# Side-chain changes in a minibinder against an AbiEii/AbiGii nucleotidyl transferase

The target was a nucleotidyl transferase AbiEii/AbiGii toxin family protein from Alphaproteobacteria.

Target sequence: MIPSQNIVEWSQTAPWAEQRQVEQDLIISRALVETFGDPLLASELRFRGGTALNKLHFPEPLRHSEDIDLVRTSAGAIGPILDRLRELLEPFLGPARFEQSKVAPKIRFLVPAEDGGEHPIRLKLEINTRERTAYDPVVMAPFAVENPWFSGASTIPTFSNDAGGALGEDARCESEIGD

Starting binder sequence: MRLTDEELEELKKALEAILDVLERIAFRSKDGDERRLADAIGEIVFNAVEVVMIQQARRRRRR

Co-folded model of the target and the binder:
Amino acid sequence: MIPSQNIVEWSQTAPWAEQRQVEQDLIISRALVETFGDPLLASELRFRGGTALNKLHFPEPLRHSEDIDLVRTSAGAIGPILDRLRELLEPFLGPARFEQSKVAPKIRFLVPAEDGGEHPIRLKLEINTRERTAYDPVVMAPFAVENPWFSGASTIPTFSNDAGGALGEDARCESEIGD
Amino acid sequence: MRLTDEELEELKKALEAILDVLERIAFRSKDGDERRLADAIGEIVFNAVEVVMIQQARRRRRR
């Protein structure tokens, strides 16, 4: 799976107390780059919630986040979105499990942990499909991961009320994950 | 009666194949009761996959 030395290196960027948390942080970071590097998903989805605040807006994460919260901004069938997420994420996360919901479909993964623990790491993506009449503008936040396991970048659409206005500063911070 | 590492992996893949079937039933079915049944069984099988993964992790730690 992820070599332990790469997780340790990531702890320079994401210095959580437990290696499991560092591993999950790295997995989430790759999932974000892969998801928002895809033209369909980048046009249809917006990233928000606690993980968005920690990854895009704060120079130092306030707390560990475990889930990826997404909003679908257009009407239409969700199937193509879920299919594309499966294609992009399963190669490094393993089999996805969908939970049907009219309001917020969920995609779950069980990823073997590299910290010597017996329990797999759970990752959940949740897509809110009930569009609220939100008047907040979409903000494009640069996001990057640099790690021997995975390096990449994408521009992530999020909402301005979640962004806090620190967009330009956050772009540079993500690329300086390791020391 | 210990399963081999290969048998554990085969079991995991079989459970995952069941999940794929249940997902197809849930997406194709026009009957709400069938969809709810497929989702309920799917949750049980998903937890079973996790149990197999715990056993696989225990095997790796004994080395």
């Amino acid at each position: 799976m992820i070599p332990s030395q790469n997780i340790v290196e990531w702890s320079q960027t994401a210095p959580w107390a437990e290696q499991r948390q560092v591993e999950q942080d790295l997995i989430i970071s790759r999932a974000l780059v892969e998801t928002f590097g895809d033209p369909l998903l980048a046009s249809e989805l917006r990233f928000r919630g606690g993980t968005a605040l920690n990854k895009l807006h704060f120079p130092e994460p306030l707390r560990h986040s475990e889930d990826i919260d997404l909003v679908r901004t257009s009407a239409g069938a969700i199937g193509p979105i879920l299919d594309r997420l499966r294609e992009l994420l399963e190669p490094f996360l393993g089999p996805a499990r969908f939970e049907q919901s009219k309001v917020a479909p969920k995609i779950r993964f069980l990823v073997p942990a590299e910290d010597g623990g017996e329990h797999p790491i759970r990752l959940k993506l949740e897509i809110n499909t009930r569009e609220r009449t939100a008047y907040d503008p979409v903000v494009m936040a640069p996001f990057a991961v640099e790690n021997p396991w995975f390096s990449g970048a994408s521009t992530i659409p999020t909402f301005s009320n979640d962004a806090g206005g620190a967009l330009g500063e956050d772009a540079r911070c993500e690329s300086e994950i390791g020391d | 009666m210990r399963l081999t590492d290969e048998e554990l992996e085969e079991l995991k893949k079989a459970l995952e194949a069941i999940l794929d079937v249940l997902e197809r039933i849930a997406f194709r079915s026009k009957d709400g009761d069938e969809r709810r049944l497929a989702d309920a069984i799917g949750e049980i099988v998903f937890n079973a996959v996790e149990v197999v993964m715990i056993q696989q992790a225990r095997r790796r730690r004994r080395r």

All structures and binding effects here were computed, and only experiments could confirm them.

1. Glu23Thr/Met53Gly was predicted to weaken binding relative to the starting binder, the first baseline. In the binder's first helix, Glu23 had formed a salt bridge with target Arg86 and rested against Phe98. In its second, Met53 had covered target Leu110, Val111, Pro112 and Pro120. The candidate could not be placed reliably on the target. Losing the charge pair, the nonpolar cover or both may have been responsible.

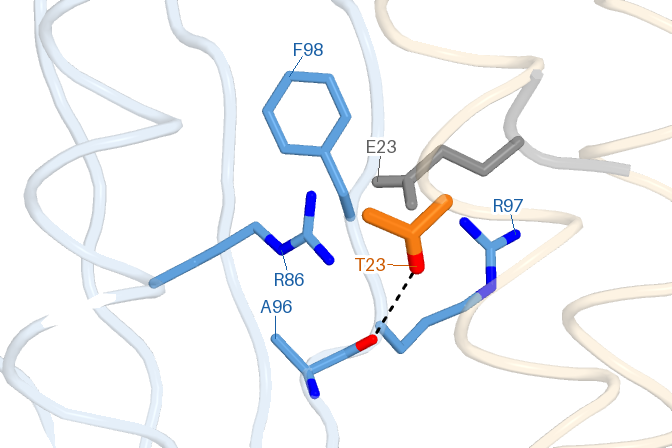
Glu23Thr near target Arg86 and Phe98, with the old side chain gray, the new one orange and target residues blue. Throughout, dashed lines are the polar contacts of just the one model drawn; the description keeps to bonds found in a majority of the models.

2. Phe46Val/Met53Leu was also less likely to bind, by the model. Binder Phe46, in the second helix, had lain against target Arg97, Arg108 and Leu110. Valine has much less reach, while leucine at 53 is branched and less adaptable than methionine. Either could have spoiled the fit, but no dependable bound structure emerged to show how.

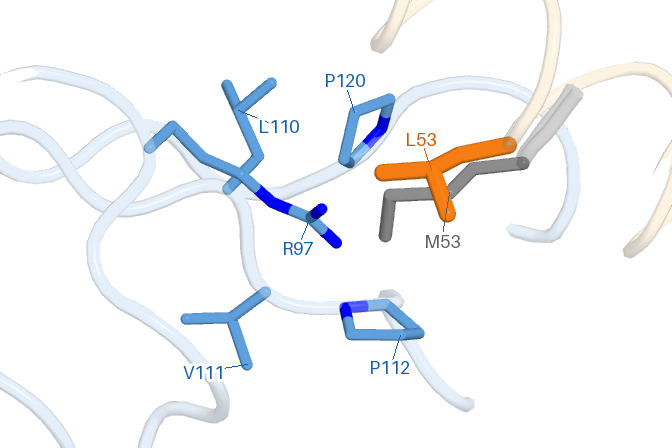
Met53Leu beside target Leu110, Val111, Pro112 and Pro120.

3. Phe46Met/Asn47Ser left predicted binding about the same, and the baseline was retained. Binder Met46 met the same target residues as phenylalanine, suggesting that a long nonpolar chain could stand in for the ring. Its neighbor Asn47 had only grazed target Arg122, so little was lost when serine made no lasting contact.

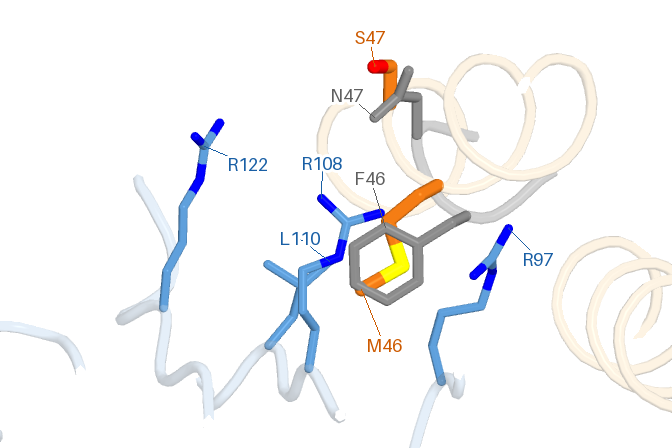
Phe46Met/Asn47Ser with target Arg97, Arg108, Leu110 and Arg122.

4. For Glu43Ser/Ala57Gln, both in the second helix, the predicted effect was neutral. Serine gave up the salt bridge between binder Glu43 and target Arg108. Glutamine kept alanine's contact with target Glu118 and added hydrogen bonds to the backbone of Ala113 and Gly117. The gain and loss may have canceled, or neither mattered much. The changes were not kept.

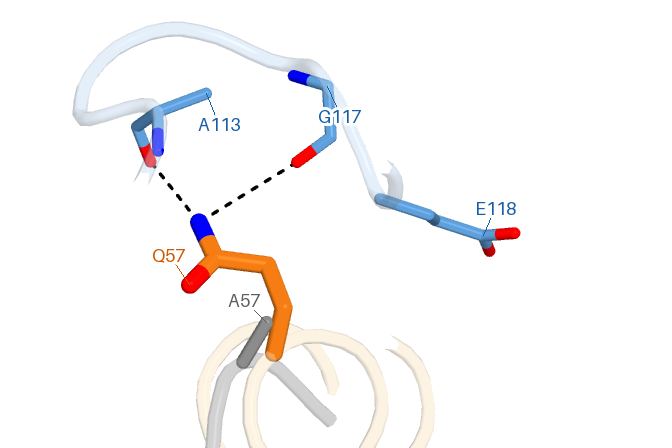
Ala57Gln beside target Ala113, Gly117 and Glu118.

5. Glu50Ser/Arg58Tyr was expected to reduce affinity. Binder Glu50 had packed against target Leu110 and Pro120 while pairing with Arg122, and binder Arg58, farther along the second helix, had paired with target Glu118. Neutral replacements could form neither salt bridge, a plausible reason why the binding mode became uncertain.

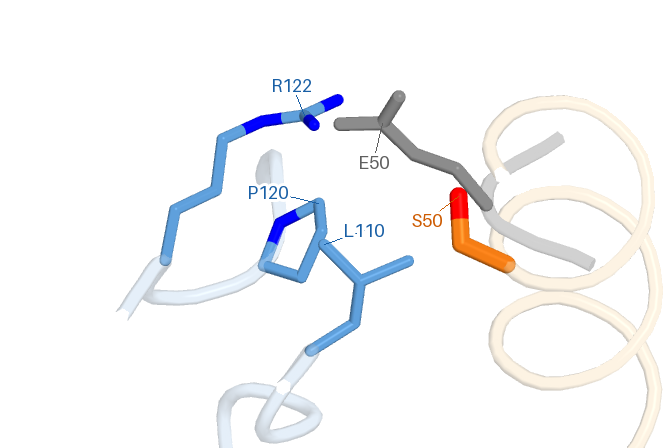
Glu50Ser near target Leu110, Pro120 and Arg122.

6. The predicted effect of Glu50Ile/Met53Leu was negative, again without a trustworthy complex. Isoleucine might suit target Leu110 and Pro120, but it could not replace glutamate's charge opposite Arg122. Because Met53Leu had also appeared in candidate 2, the cost could not be assigned to binder position 50 alone.

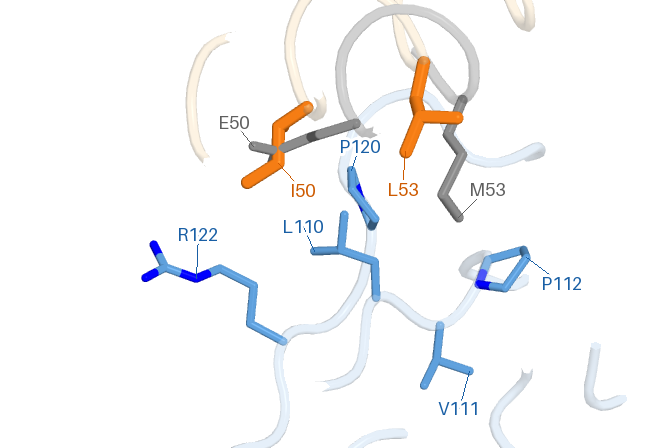
Glu50Ile/Met53Leu with target Leu110, Val111, Pro112, Pro120 and Arg122.

7. Glu16Asp/Ile54Tyr made little difference to predicted affinity and was set aside. In the binder's first helix, position 16 traded contact with target Pro95 for a salt bridge to Arg97. In the second, tyrosine preserved isoleucine's packing against target Glu118 and His119 and added a hydrogen bond to Glu118. However, that glutamate lost its contact with binder Ala57 and its salt bridge with Arg58, perhaps offsetting the gains.

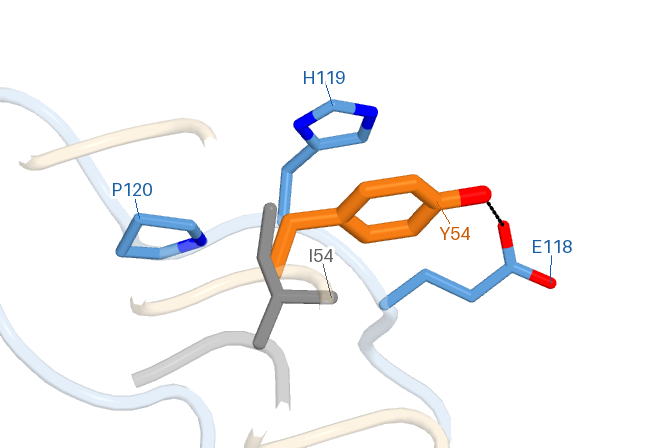
Ile54Tyr beside target Glu118, His119 and Pro120.

8. By the model, Met53Ile/Ile54Tyr was less likely to bind, and its position on the target was unresolved. Since binder Tyr54 had been tolerated in candidate 7, suspicion fell on Met53Ile. Isoleucine branches close to the backbone and may not reach across target Leu110, Pro112 and Pro120 as methionine did.

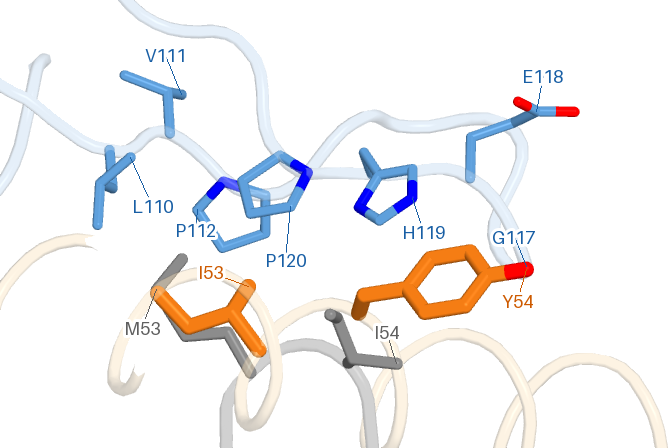
Met53Ile/Ile54Tyr with target Leu110, Pro112, Glu118, His119 and Pro120.

9. Phe27Val/Phe46Trp was predicted to strengthen binding and became the baseline. Valine, in the binder's first helix, gave up phenylalanine's contacts with target Phe98 and Gln100. Tryptophan retained those with target Arg97, Arg108 and Leu110 and extended to Phe109, while binder Gly42 gained a hydrogen bond from its backbone to Arg97. The broader ring probably covered the target's strands more fully, although this pair did not isolate its contribution.

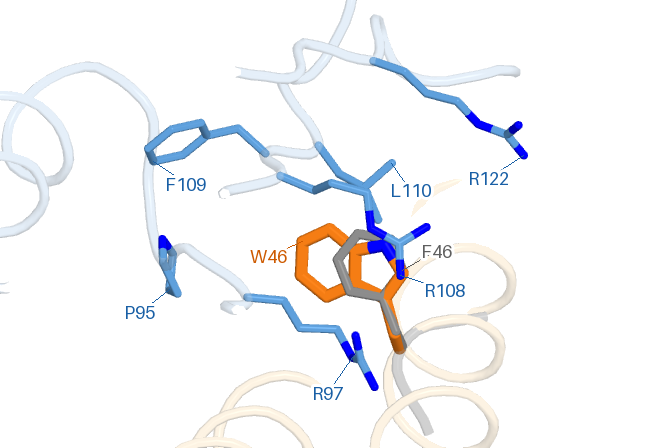
Phe46Trp against target Arg97, Arg108, Phe109 and Leu110.

10. Gly42Ala/Trp46Phe was predicted to weaken binding relative to the new baseline. Restoring phenylalanine removed the contact with target Phe109, and Ala42 lacked glycine's backbone bond to Arg97. Target Arg97 also lost bonds with binder Asp39 and Glu43, and binder Glu16 left target Pro95. New contacts, including a salt bridge from binder Asp20 to Arg97, apparently did not compensate. The result fitted a preference for tryptophan, but alanine could have shared the cost.

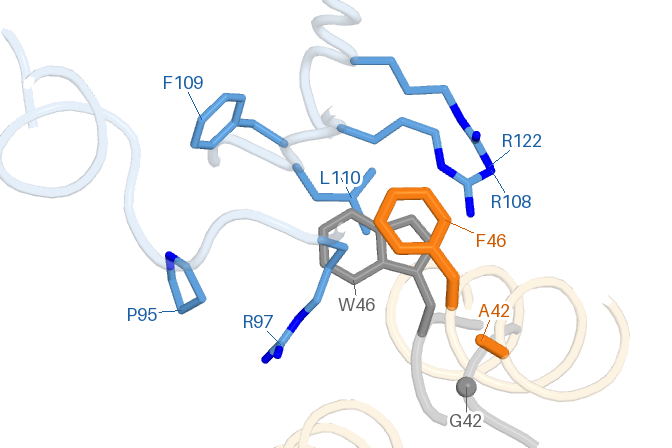
Gly42Ala/Trp46Phe with target Arg97, Arg108, Phe109 and Leu110.

11. Glu16Ile/Glu23Tyr was expected to enhance affinity greatly, and both changes were carried forward. Isoleucine kept the contact with target Pro95, offering that ring a nonpolar partner. Tyrosine replaced the salt bridge to target Arg86 with packing against Leu82, Arg86 and Phe98, plus hydrogen bonds to the side chain and backbone of Asp83. Binder Asp20 took over the pairing with Arg86, binder Ala26 met target Phe98, and Trp46 reached Pro95, although binder Glu43 lost its salt bridges to Arg97 and Arg108. Tyrosine's combination of ring and hydroxyl seemed well suited to this mixed surface, but Ile16 may have contributed too.

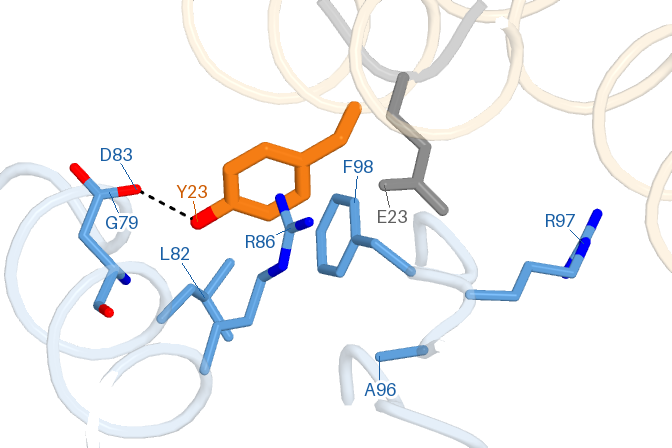
Glu23Tyr among target Leu82, Asp83, Arg86 and Phe98.

12. Asp20Glu/Ala57Arg had a strongly negative predicted effect and yielded no credible bound arrangement. Glutamate preserved the charge of binder Asp20, but its extra length might have disturbed the pairing with target Arg86. Arginine put a long, charged chain where Ala57 had touched target Glu118, close to binder Arg58 and Arg61. Glutamine had been tolerated there earlier, so added size alone was an unconvincing explanation, and the responsible change remained unclear.

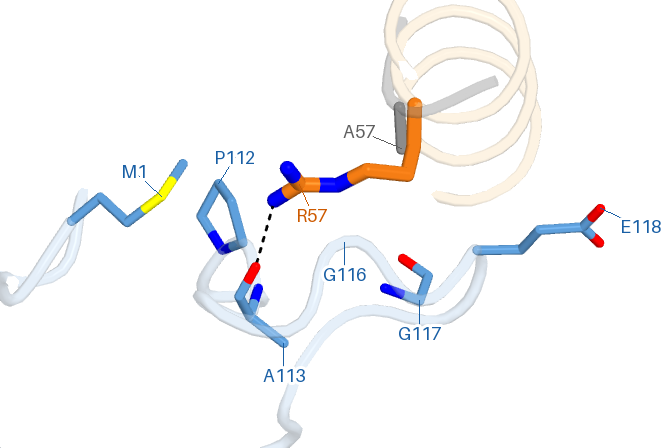
Ala57Arg near target Pro112, Ala113, Gly116, Gly117 and Glu118.

13. Leu19Asn/Arg28Tyr was more likely to bind, by the model, and replaced the baseline. Both changes lay in the binder's first helix. Leu19 had only brushed target Ala96, whereas asparagine hydrogen-bonded to its backbone. Arg28 had made no stable contact, but tyrosine lay against target Gly79 and Asp83, bonding to the former's backbone and the latter's side chain. Binder Val27 gained contact with target Leu82, while Trp46 lost Arg108. Putting two underused positions to work probably outweighed that loss.

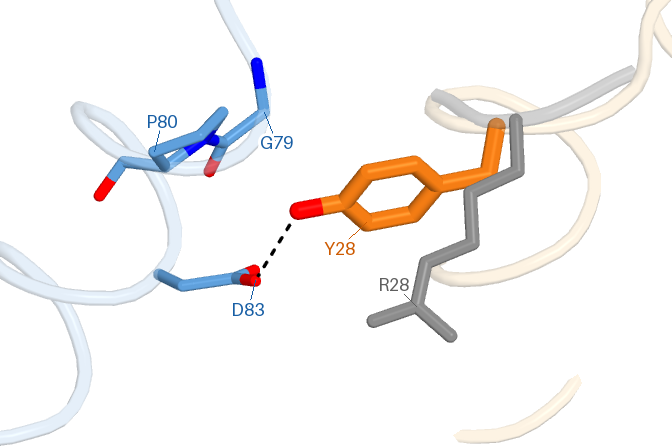
Arg28Tyr beside target Gly79, Pro80 and Asp83.

14. Glu10Ala/Gly42Ala produced essentially no change in expected affinity and was not adopted. Binder position 10 stayed clear of the target. The backbone bonds from binder Gly42 and Asp39 to target Arg97 disappeared, while Asp39 found the backbone of target Gln100. This tolerance of Ala42 suggested that losing tryptophan had been the main problem in candidate 10.

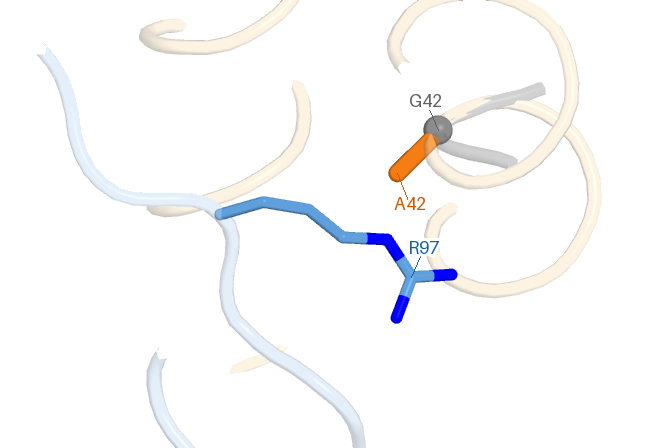
Gly42Ala next to target Arg97.

15. With Glu7Gln/Glu10Ala, predicted binding was practically unchanged, so the baseline stood. Neither position, early in the binder's first helix, engaged the target before or after. Removing these negative charges evidently mattered little so far from the interface.

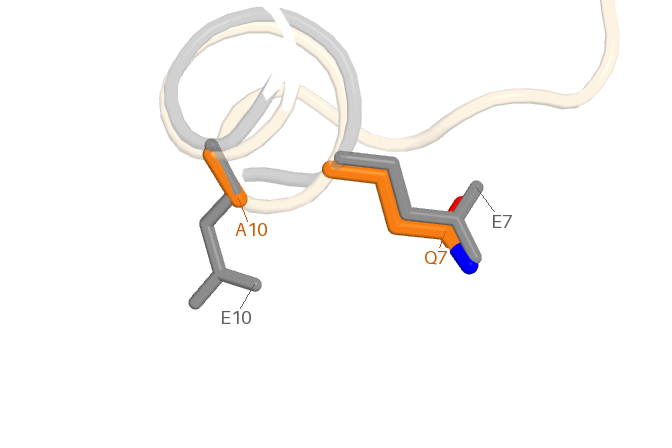
Glu7Gln/Glu10Ala, with no target residue close enough to be drawn.

16. Gly42Ala/Val49Ile was about as likely to bind as the baseline, by the model, and was not kept. Ala42 only skimmed target Arg97, and the backbone bonds from binder positions 39 and 42 were again lost. In the same helix, Val49 had scarcely reached target Leu110, and the larger isoleucine made no sustained contact. These interactions appeared dispensable.

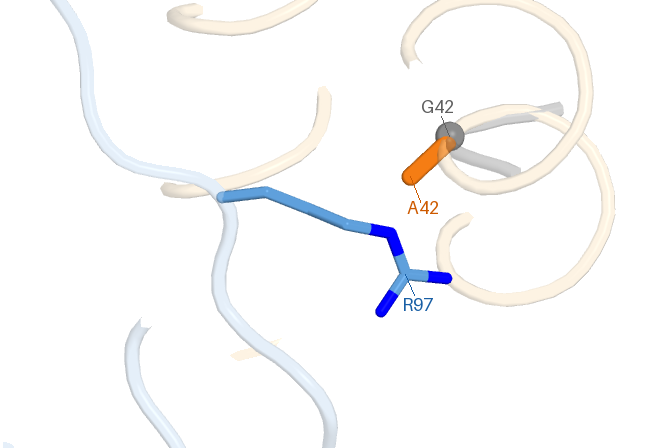
Gly42Ala alongside target Arg97.

Candidate 13 was the best overall, with a confidently modelled interface and far stronger predicted binding than the starting binder. It carried Glu16Ile/Leu19Asn/Glu23Tyr/Phe27Val/Arg28Tyr/Phe46Trp.

Final binder sequence: MRLTDEELEELKKALIAINDVLYRIAVYSKDGDERRLADAIGEIVWNAVEVVMIQQARRRRRR

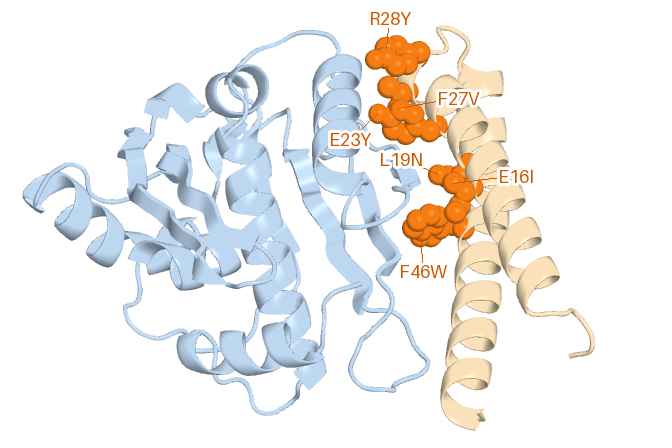
The final complex, with the target pale blue, the binder pale orange and side chains that differ from the start as orange spheres.

On the binder's first helix, the predictions favored tyrosines at 23 and 28, able both to pack against the target helix spanning Gly79 to Arg86 and to hydrogen-bond with Asp83. They came with nonpolar Ile16 against target Pro95 and polar Asn19 at the Ala96 backbone. Small side chains at binder positions 26 and 27 met target Phe98, while binder Asp20 and Arg24 complemented target Arg86 and Asp83. Because the changes came in pairs, their individual shares remained uncertain.

On the second helix, the predictions favored a broad tryptophan at 46, over target Pro95 to Arg97, Phe109 and Leu110. They also supported keeping flexible, nonpolar Met53 against target Leu110, Pro112 and Pro120, acidic Glu50 opposite target Arg122, and basic Arg58 near target Glu118, which also paired with binder Arg61.

The predictions argued against shrinking Trp46, placing glycine or branched side chains at 53, and combining Asp20Glu with Ala57Arg. Every candidate that removed the charge at 50 or 58 also fared worse, though always with a second change. Extra hydrogen bonds from binder positions 54 and 57 brought no net predicted gain in the pairs tried, nor did changes at the noncontacting positions 7 and 10.